The target was a RepA-like cysteine endopeptidase from rosids, possibly a single domain of the protein.

Target sequence: MGTNNRVFGFWAFSSIAAVEGLTKISGNNLVSLSEQQLVDCTSGCKPGRITEAFDYIIKHNGISPDSEYPYQAKPGQCHNARPAIMIKRYEMVPSNNESALLDAVSRHPISVDIDAKMDSFRYYKEGVLDSRDCGTEVNHAVALVGYGVTDDGIKYWLAKNSWGENWDEKGYIRLRRMVDNWPEGTCGLAQYAYYPVV

Starting nanobody (VHH), numbered sequentially along the chain: QVQLQESGGGLVQAGGSLRLSCAASGSTSGIKTMGWYRQAPGKEREQVAGITIFGLTYYADSVKGRFTISRDNDTVYLQMNSLKPEDTAVYYCAAGKLFGFDDEEDFDYWGQGTQVTVSS

A model of the two together, with the target as the first chain:
């Protein structure tokens, strides 16, 4: 089994980014949390779900720091580690509703499933990725952490991706927001969106 | 509830540099974004740069590559290099409770402004 940060545990990275963001919003310094714990204790290298990650965190009374459960880029044996951060539940943003998604993202990070299989996404370098450049059959997960508009009026979501700092704009991608007659959202980002609650 | 205090404006020759600072005080725990707007005489106020508590940044195209925004706790800075006469404006610090850079209405608190004048 090889190592490849780009595809390994993407649902865990998305879920952890949302929980880490919630911690920062609460006024605490950011503590890096363990994606490896989620990988080991839920679905391993197999594609997992954001909801399974949050369910694990809730059921096991939290998630441990990365320093105490380091990333190995491969499945390992699930083991106990002292938790640093807890969540009470998670909520789903109404599907195919970018207005509801905007309201949610404006207040905290949101974990979303996306379609990342198209070359336009895989080899994205800069700019705002348009809805016509990706599909809506989700196969990856990212975290929405903000939104904005370019000088020439193109609205976008700002998404954090797990493909390393040398991909795109240092691990972030701008995805077109509020495309008329495109309820699934660019890359399907509005279909399955979740956030943790403390 | 939140007060914003700008500093660092002034007169500078074209090609020069200035560093603006904005310190936030009061009930700052809810602030998620900080940024800078500017308004030249007779023009509408425009967004220059912004930064979230996550370190995510926005830059207007006209300043990209020349200006750098940064944040240290409740203080935001704007490093302005390679200044041009068209950068002459009153620069306003702004802070908001939302993770957005769509327009002025996303920002809840505003400073008094600091004048930047770039001579040719």
């Amino acid at each position: 089994m090889g190592t490849n940060n780009r595809v390994f545990g993407f649902w865990a990275f998305s879920s952890i980014a949302a929980v880490e963001g919630l911690t920062k919003i609460s006024g605490n310094n950011l503590v890096s949390l363990s994606e490896q714990q989620l990988v080991d204790c839920t679905s391993g290298c197999k594609p997992g779900r954001i909801t399974e990650a949050f369910d694990y965190i809730i059921k096991h009374n939290g998630i441990s720091p990365d320093s105490e459960y380091p990333y190995q880029a491969k499945p390992g044996q699930c083991h106990n580690a002292r938790p640093a951060i807890m969540i009470k539940r998670y909520e789903m943003v109404p599907s195919n509703n970018e207005s509801a998604l905007l309201d949610a993202v404006s207040r905290h990070p949101i974990s979303v499933d996306i379609d990342a299989k198209m070359d336009s996404f895989r080899y994205y370098k800069e700019g705002v990725l348009d809805s016509r450049d990706c599909g809506t059959e989700v196969n990856h997960a990212v975290a929405l952490v903000g939104y904005g508009v370019t000088d020439d009026g193109i609205k976008y979501w700002l998404a954090k991706n797990s493909w390393g700092e040398n991909w795109d704009e240092k691990g972030y991608i701008r995805l077109r927001r509020m495309v008329d007659n495109w309820p699934e959202g660019t890359c399907g980002l509005a279909q399955y969106a979740y956030y943790p609650v403390v | 509830q939140v007060q914003l205090q700008e500093s660092g404006g002034g007169l500078v020759q074209a090609g020069g540099s200035l560093r603006l600072s904005c310190a936030a005080s009061g009930s700052t725990s809810g602030i998620k974004t900080m940024g800078w707007y500017r308004q030249a005489p007779g023009k509408e106020r425009e967004q220059v740069a912004g930064i979230t508590i996550f370190g995510l940044t926005y830059y207007a195209d006209s300043v990209k590559g020349r200006f750098t925004i940064s944040r240290d706790n409740d203080t935001v800075y704007l490093q302005m290099n390679s200044l041009k006469p068209e950068d002459t404006a009153v620069y306003y610090c702004a802070a908001g409770k939302l993770f957005g850079f769509d327009d002025e209405e996303d920002f809840d608190y505003w400073g008094q402004g600091t004048q930047v004048t770039v001579s040719s």

All structures and binding effects described here, however plausible, were computed and not measured.

Following the replacement p.Phe99Asp in CDR3 of the binder, predicted binding was greatly reduced. Phe99 had rested against target Ile25, Ser106, Arg107 and His108, while its backbone formed hydrogen bonds with the backbones of target Ser106 and Tyr147. With aspartate, the complex could not be modelled reliably. A short, charged side chain was probably a poor substitute for a ring that covered so much surface. The starting design remained the baseline, the best design so far and the parent of the next step.

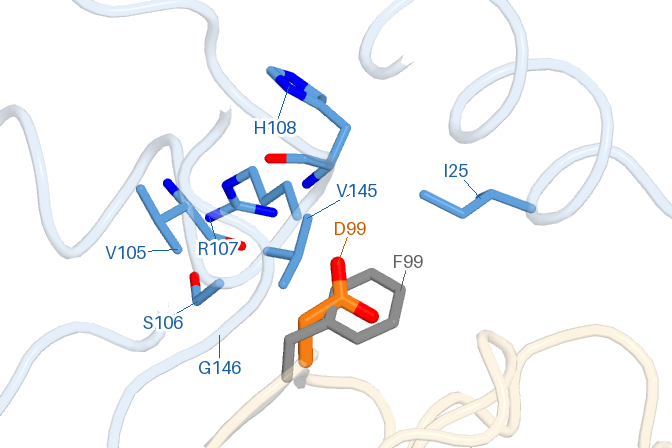
The p.Phe99Asp site with target Ile25, Ser106, Arg107 and His108, showing the old side chain in gray, the new one in orange and target residues in blue. The close-ups each come from a single predicted structure, whose polar contacts are dashed; a bond that most other predictions lack is treated as absent in the text.

It appeared that p.Ser29Ile in CDR1, together with p.Leu56Glu in CDR2, left predicted affinity far lower. Binder residue 29 only grazed the target in either form. Leu56 had lain on a largely hydrophobic patch formed by target Val145, Leu158 and Tyr172; glutamate gained a hydrogen bond to Tyr172 but lost Val145. Placing a charge on this patch may have cost more than the bond repaid, although the two replacements were not separated. Neither was kept.

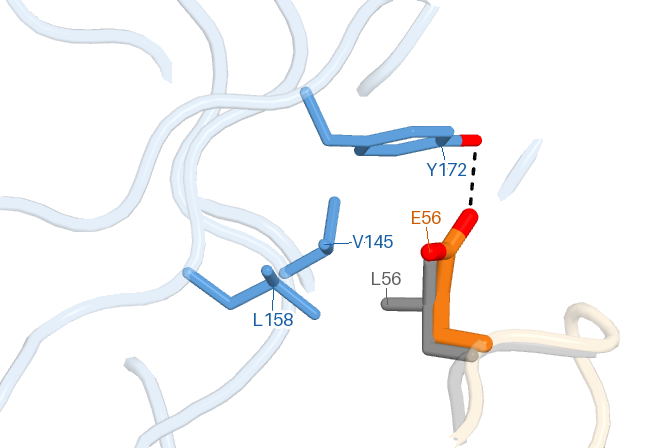
The p.Leu56Glu site with target Val145, Leu158 and Tyr172.

In this binder, p.Ser29Gly with p.Phe101Leu in CDR3 sharply reduced modelled binding. Glycine gave up the marginal contact of Ser29 with target Ile25, and Leu101 preserved the backbone hydrogen bond of Phe101 to target Tyr147. These small differences did not explain so large a loss, and the pair was discarded.

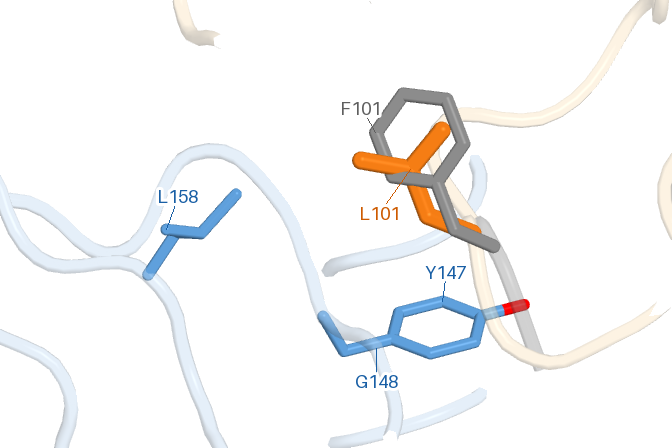
The p.Phe101Leu site with target Tyr147, Gly148 and Leu158.

Following p.Leu56Val and the CDR3 replacement p.Asp102Gly, predicted binding was enhanced. Valine no longer reached target Val145 but stayed on Leu158 and Tyr172, keeping that contact nonpolar. Glycine lost the salt bridge of Asp102 to target Arg177 and its packing against target Tyr147 and Gly148, and only brushed Val149. Meanwhile, binder Phe101 gained a backbone hydrogen bond to target Val149, perhaps because the loop was more flexible. Either replacement could have supplied the gain, and both entered the baseline.

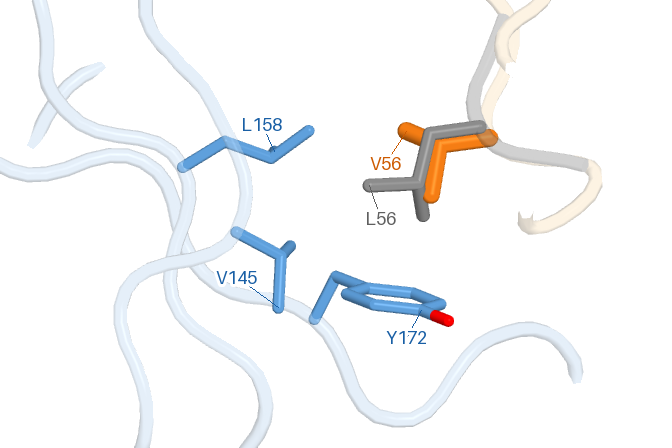
The p.Leu56Val site with target Val145, Leu158 and Tyr172.

The next step, p.Val56Tyr, seemed to leave predicted affinity about where it was. Tyrosine contacted the same target residues as valine, Leu158 and Tyr172, suggesting that the site had room for a large ring but drew no extra benefit from it. Val56 was retained.

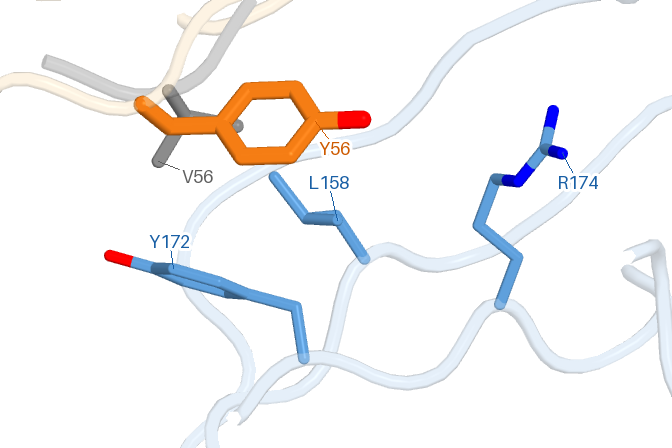
The p.Val56Tyr site with target Leu158, Tyr172 and Arg174.

Together, p.Tyr58Val in CDR2 and p.Asp106Glu in CDR3 boosted computed binding. Tyr58 had formed a hydrogen bond with target Asp151, whereas valine made only light contact with target Tyr156 and Leu158. Glu106, like the aspartate before it, lay against target Tyr147 and hydrogen-bonded to it. Binder Lys32 also lost contact with target Arg107. The contacts offered no clear reason for the improvement, but the Tyr58 hydrogen bond was evidently dispensable. Both replacements were carried forward.

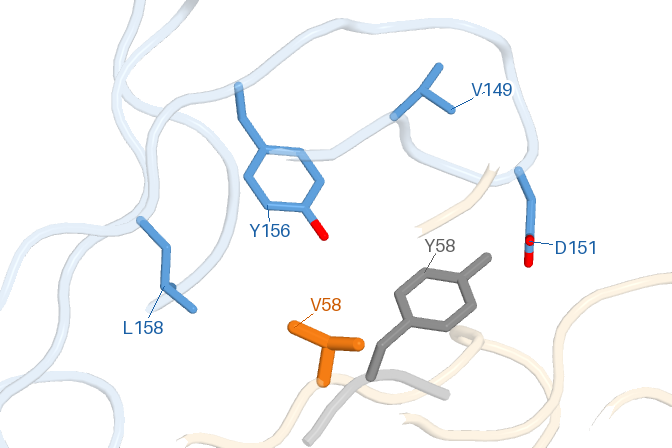
The p.Tyr58Val site with target Val149, Asp151, Tyr156 and Leu158.

After p.Gly100Asp in CDR3, predicted binding was much weaker. Aspartate pressed against target Tyr147, which glycine had scarcely reached, and the surrounding contacts shifted. Binder Phe101 gained packing on target Tyr147 and Leu158 but lost its backbone bond to Val149, binder Glu106 parted from Tyr147, and binder Lys32 returned to target Arg107. A carboxylate against an aromatic ring, in an already acidic loop, may have been unfavorable despite the added packing. Gly100 was retained.

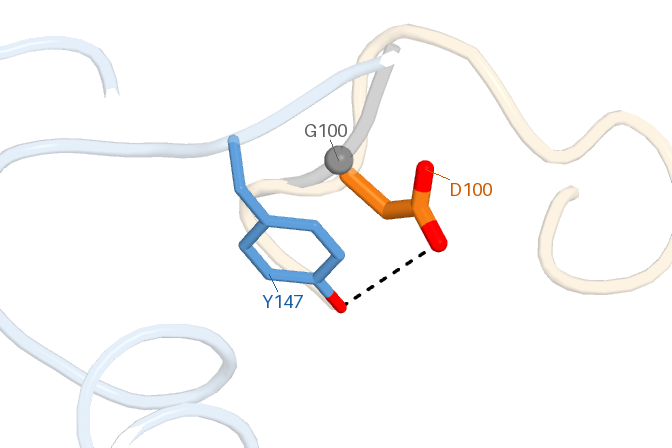
The p.Gly100Asp site with target Tyr147.

Modelled affinity appeared essentially unchanged by p.Glu105Ser in CDR3. Neither side chain made a persistent contact with the target, consistent with a position where charge and length mattered little. The baseline stayed as it was.

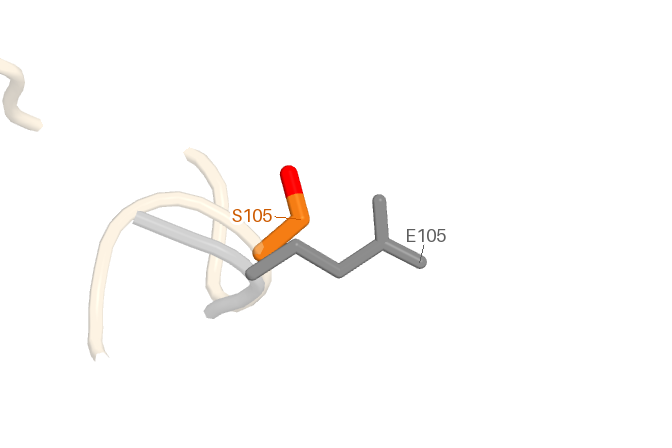
The p.Glu105Ser site, with no target residue close enough to be drawn.

In CDR3, p.Gly100Val with p.Asp103Glu did not appreciably alter predicted binding. Val100 settled against target Tyr147, and the longer Glu103 made fuller contact with target Val149, while binder Glu106 lost its hydrogen bond and packing with Tyr147. Gains and losses may have cancelled. Because Asp100 had also displaced Glu106, its much poorer result more likely reflected charge than bulk or that lost contact, though compensation by Glu103 could not be excluded here. The pair was not adopted.

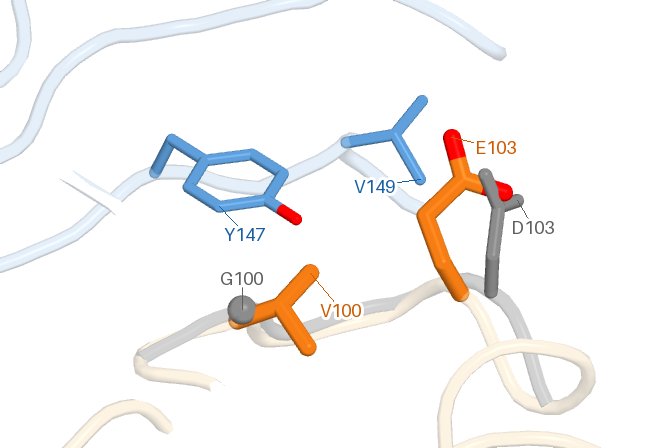
The p.Gly100Val and p.Asp103Glu sites with target Tyr147 and Val149.

Following p.Phe54Asp in CDR2 and p.Leu98Asn in CDR3, computed binding was reduced. Phe54 had covered target Gly21, Lys24 and Ile25, all in a helix, along with Pro109. Aspartate lost Ile25 and kept only faint contact with the others. Asn98 stayed on target Ser106, as leucine had, and new contacts formed between binder Lys32 and target Arg107 and between binder Phe99 and target Pro109. Lost hydrophobic packing at binder position 54 was the likelier cause, although it was not isolated. Both replacements were dropped.

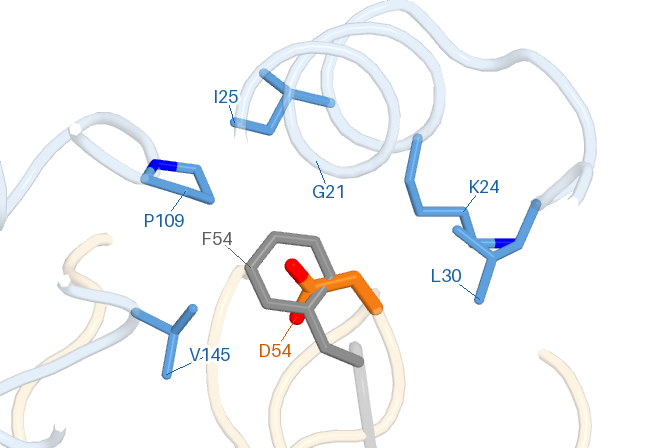
The p.Phe54Asp site with target Gly21, Lys24, Ile25, Leu30, Pro109 and Val145.

It appeared that p.Phe101Tyr with p.Gly102Leu left predicted affinity much lower. Tyr101 kept the backbone hydrogen bond to target Tyr147 and gained packing on Leu158, but lost the backbone bond to Val149. Leu102 found no lasting partner on the target. The added hydroxyl may have been poorly accommodated, or the leucine may have constrained the loop while giving nothing back. The baseline was unchanged.

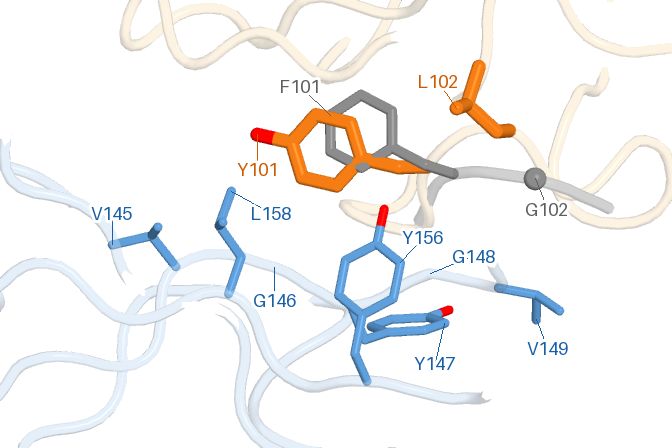
The p.Phe101Tyr and p.Gly102Leu sites with the target stretch from Val145 to Val149, and with Tyr156 and Leu158.

In this binder, p.Gly102Asp, which restored the starting residue, boosted predicted binding. Aspartate again lay against target Tyr147 and Gly148 and formed a salt bridge with Arg177. Binder Phe101 exchanged its backbone bond to target Val149 for packing on Leu158, and binder Asp61 in the framework gained packing on target Asp151. The charge pair with Arg177 probably outweighed the lost backbone bond. This also hinted that Val56, more than Gly102, had driven their earlier joint gain, although positions 58 and 106 had changed in between. This design became the baseline.

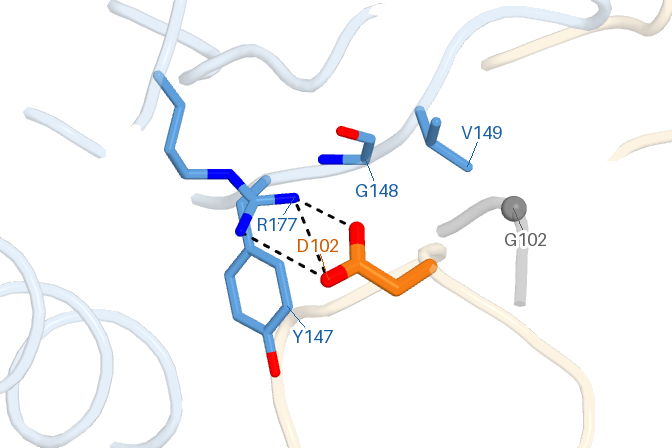
The p.Gly102Asp site with target Tyr147, Gly148, Val149 and Arg177.

Following p.Gly55Ile in CDR2 and p.Asp102Lys, modelled binding was weakened. Binder residue 55 had no stable target contact in either form. Lysine lost the pairing with target Arg177 and instead lay on target Val149, forming a hydrogen bond with the Thr150 backbone and a salt bridge with Asp151. The new charge pair may have been worth less than the old one, or isoleucine may have strained CDR2 where glycine had fitted. Neither was kept.

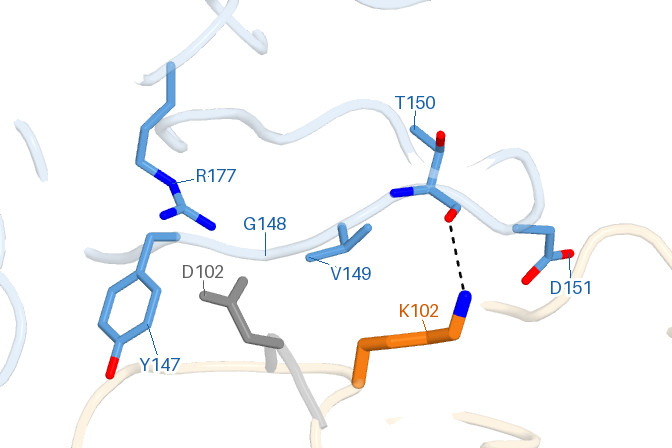
The p.Asp102Lys site with target Tyr147, Gly148, Val149, Thr150, Asp151 and Arg177.

The combination of p.Leu98Ile and p.Asp103Ser seemed to leave computed affinity at about the same level. Isoleucine, similar to leucine in size and hydrophobicity, maintained the contact with target Ser106. Binder residue 103 did not engage the target as either aspartate or serine, so its charge was probably unimportant. The baseline was retained.

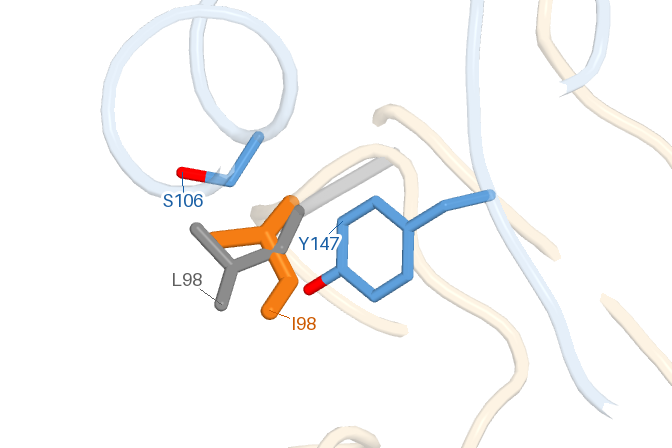
The p.Leu98Ile site with target Ser106 and Tyr147.

In CDR3, p.Lys97Gly with p.Glu105Asp greatly reduced predicted binding. Binder residue 97 only skimmed target Ser106 before and after, and residue 105 remained clear of the target, yet binder Phe101 lost its packing on target Leu158. The direct contacts did not account for the size of the loss. Since position 105 had tolerated serine, glycine at 97 was the stronger suspect, possibly by loosening the base of the loop. The pair was rejected.

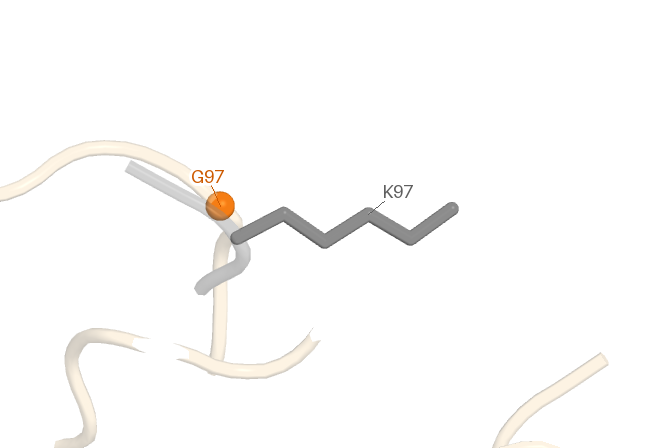
The p.Lys97Gly site, with no target residue close enough to be drawn.

After p.Phe54Leu and p.Thr57Met in CDR2, predicted binding was essentially unaltered. Leucine still covered target Gly21, Lys24 and Pro109, though not Ile25. The backbone hydrogen bond from binder residue 57 to target Tyr172 disappeared, while binder Val56 gained contact with target Val145. A smaller hydrophobic side chain thus seemed adequate at position 54, at least alongside Met57. The baseline was not replaced.

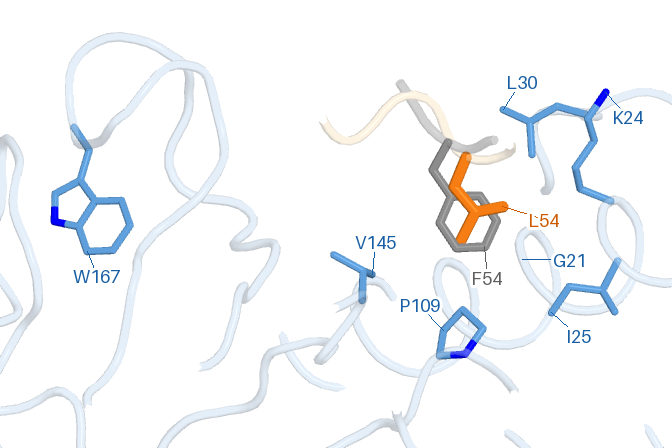
The p.Phe54Leu site with target Gly21, Lys24, Ile25, Leu30, Pro109, Val145 and Trp167.

It appeared that p.Phe54Arg left predicted affinity far lower. Arginine formed a salt bridge with target Glu20, but it came close to the like charge of target Lys160 and gave up all the packing of phenylalanine on target Gly21, Lys24, Ile25 and Pro109. Binder Val56 again reached target Val145, which did not make up the loss. Taken with the aspartate and leucine variants, this suggested that the site favored a nonpolar side chain over either charge. Phe54 was retained.

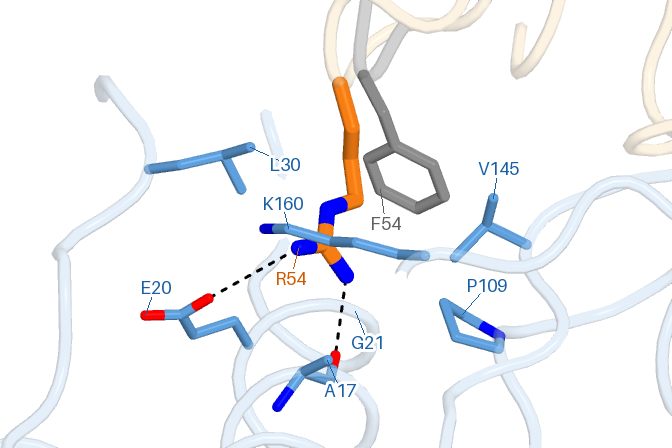
The p.Phe54Arg site with target Ala17, Glu20, Gly21, Leu30, Pro109, Val145 and Lys160.

The best design overall was the baseline established by restoring Asp102. It differed from the starting nanobody by p.Leu56Val, p.Tyr58Val and p.Asp106Glu, had a confidently modelled interface, and was predicted to bind far better.

Final sequence: QVQLQESGGGLVQAGGSLRLSCAASGSTSGIKTMGWYRQAPGKEREQVAGITIFGVTVYADSVKGRFTISRDNDTVYLQMNSLKPEDTAVYYCAAGKLFGFDDEEEFDYWGQGTQVTVSS

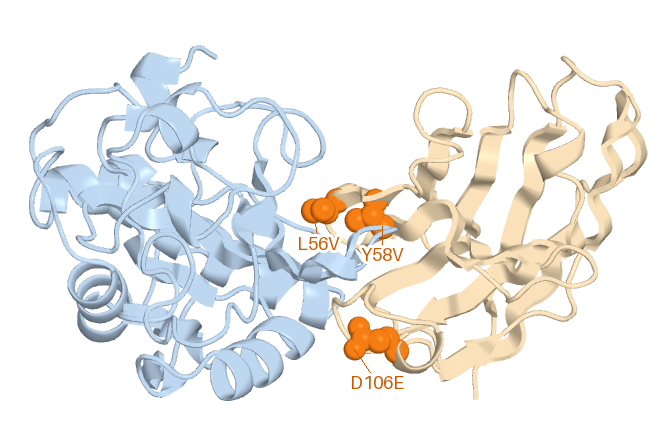
The final complex, with the target in pale blue, the binder in pale orange and the side chains that differed from the start as orange spheres.

Overall, the predictions favored a binder that combined hydrophobic packing with backbone hydrogen bonds and a well-placed acid. In CDR3, they favored Phe99 against target Ile25 and Ser106 to His108, backbone bonds from binder residues 99 and 101 to target Tyr147, and Asp102 paired with target Arg177. In CDR2, they favored phenylalanine or possibly leucine at position 54, beside Ile53 on the target helix bearing Lys24 and Ile25, and an uncharged residue such as valine or tyrosine at position 56, on target Leu158 and Tyr172. Val58 and Glu106 in the binder were favored as a pair, while positions 103 and 105 accepted serine.

The predictions disfavored aspartate at binder positions 99 and 100 and arginine at 54. Designs with an acid at 54 or 56, with lysine or leucine at 102, or without Ser29, Gly55, Lys97 or Phe101 also fared worse, though each of these changes came with a second replacement. In these models, a new salt bridge or hydrogen bond did not rescue designs that put a charge on one of the target's hydrophobic patches.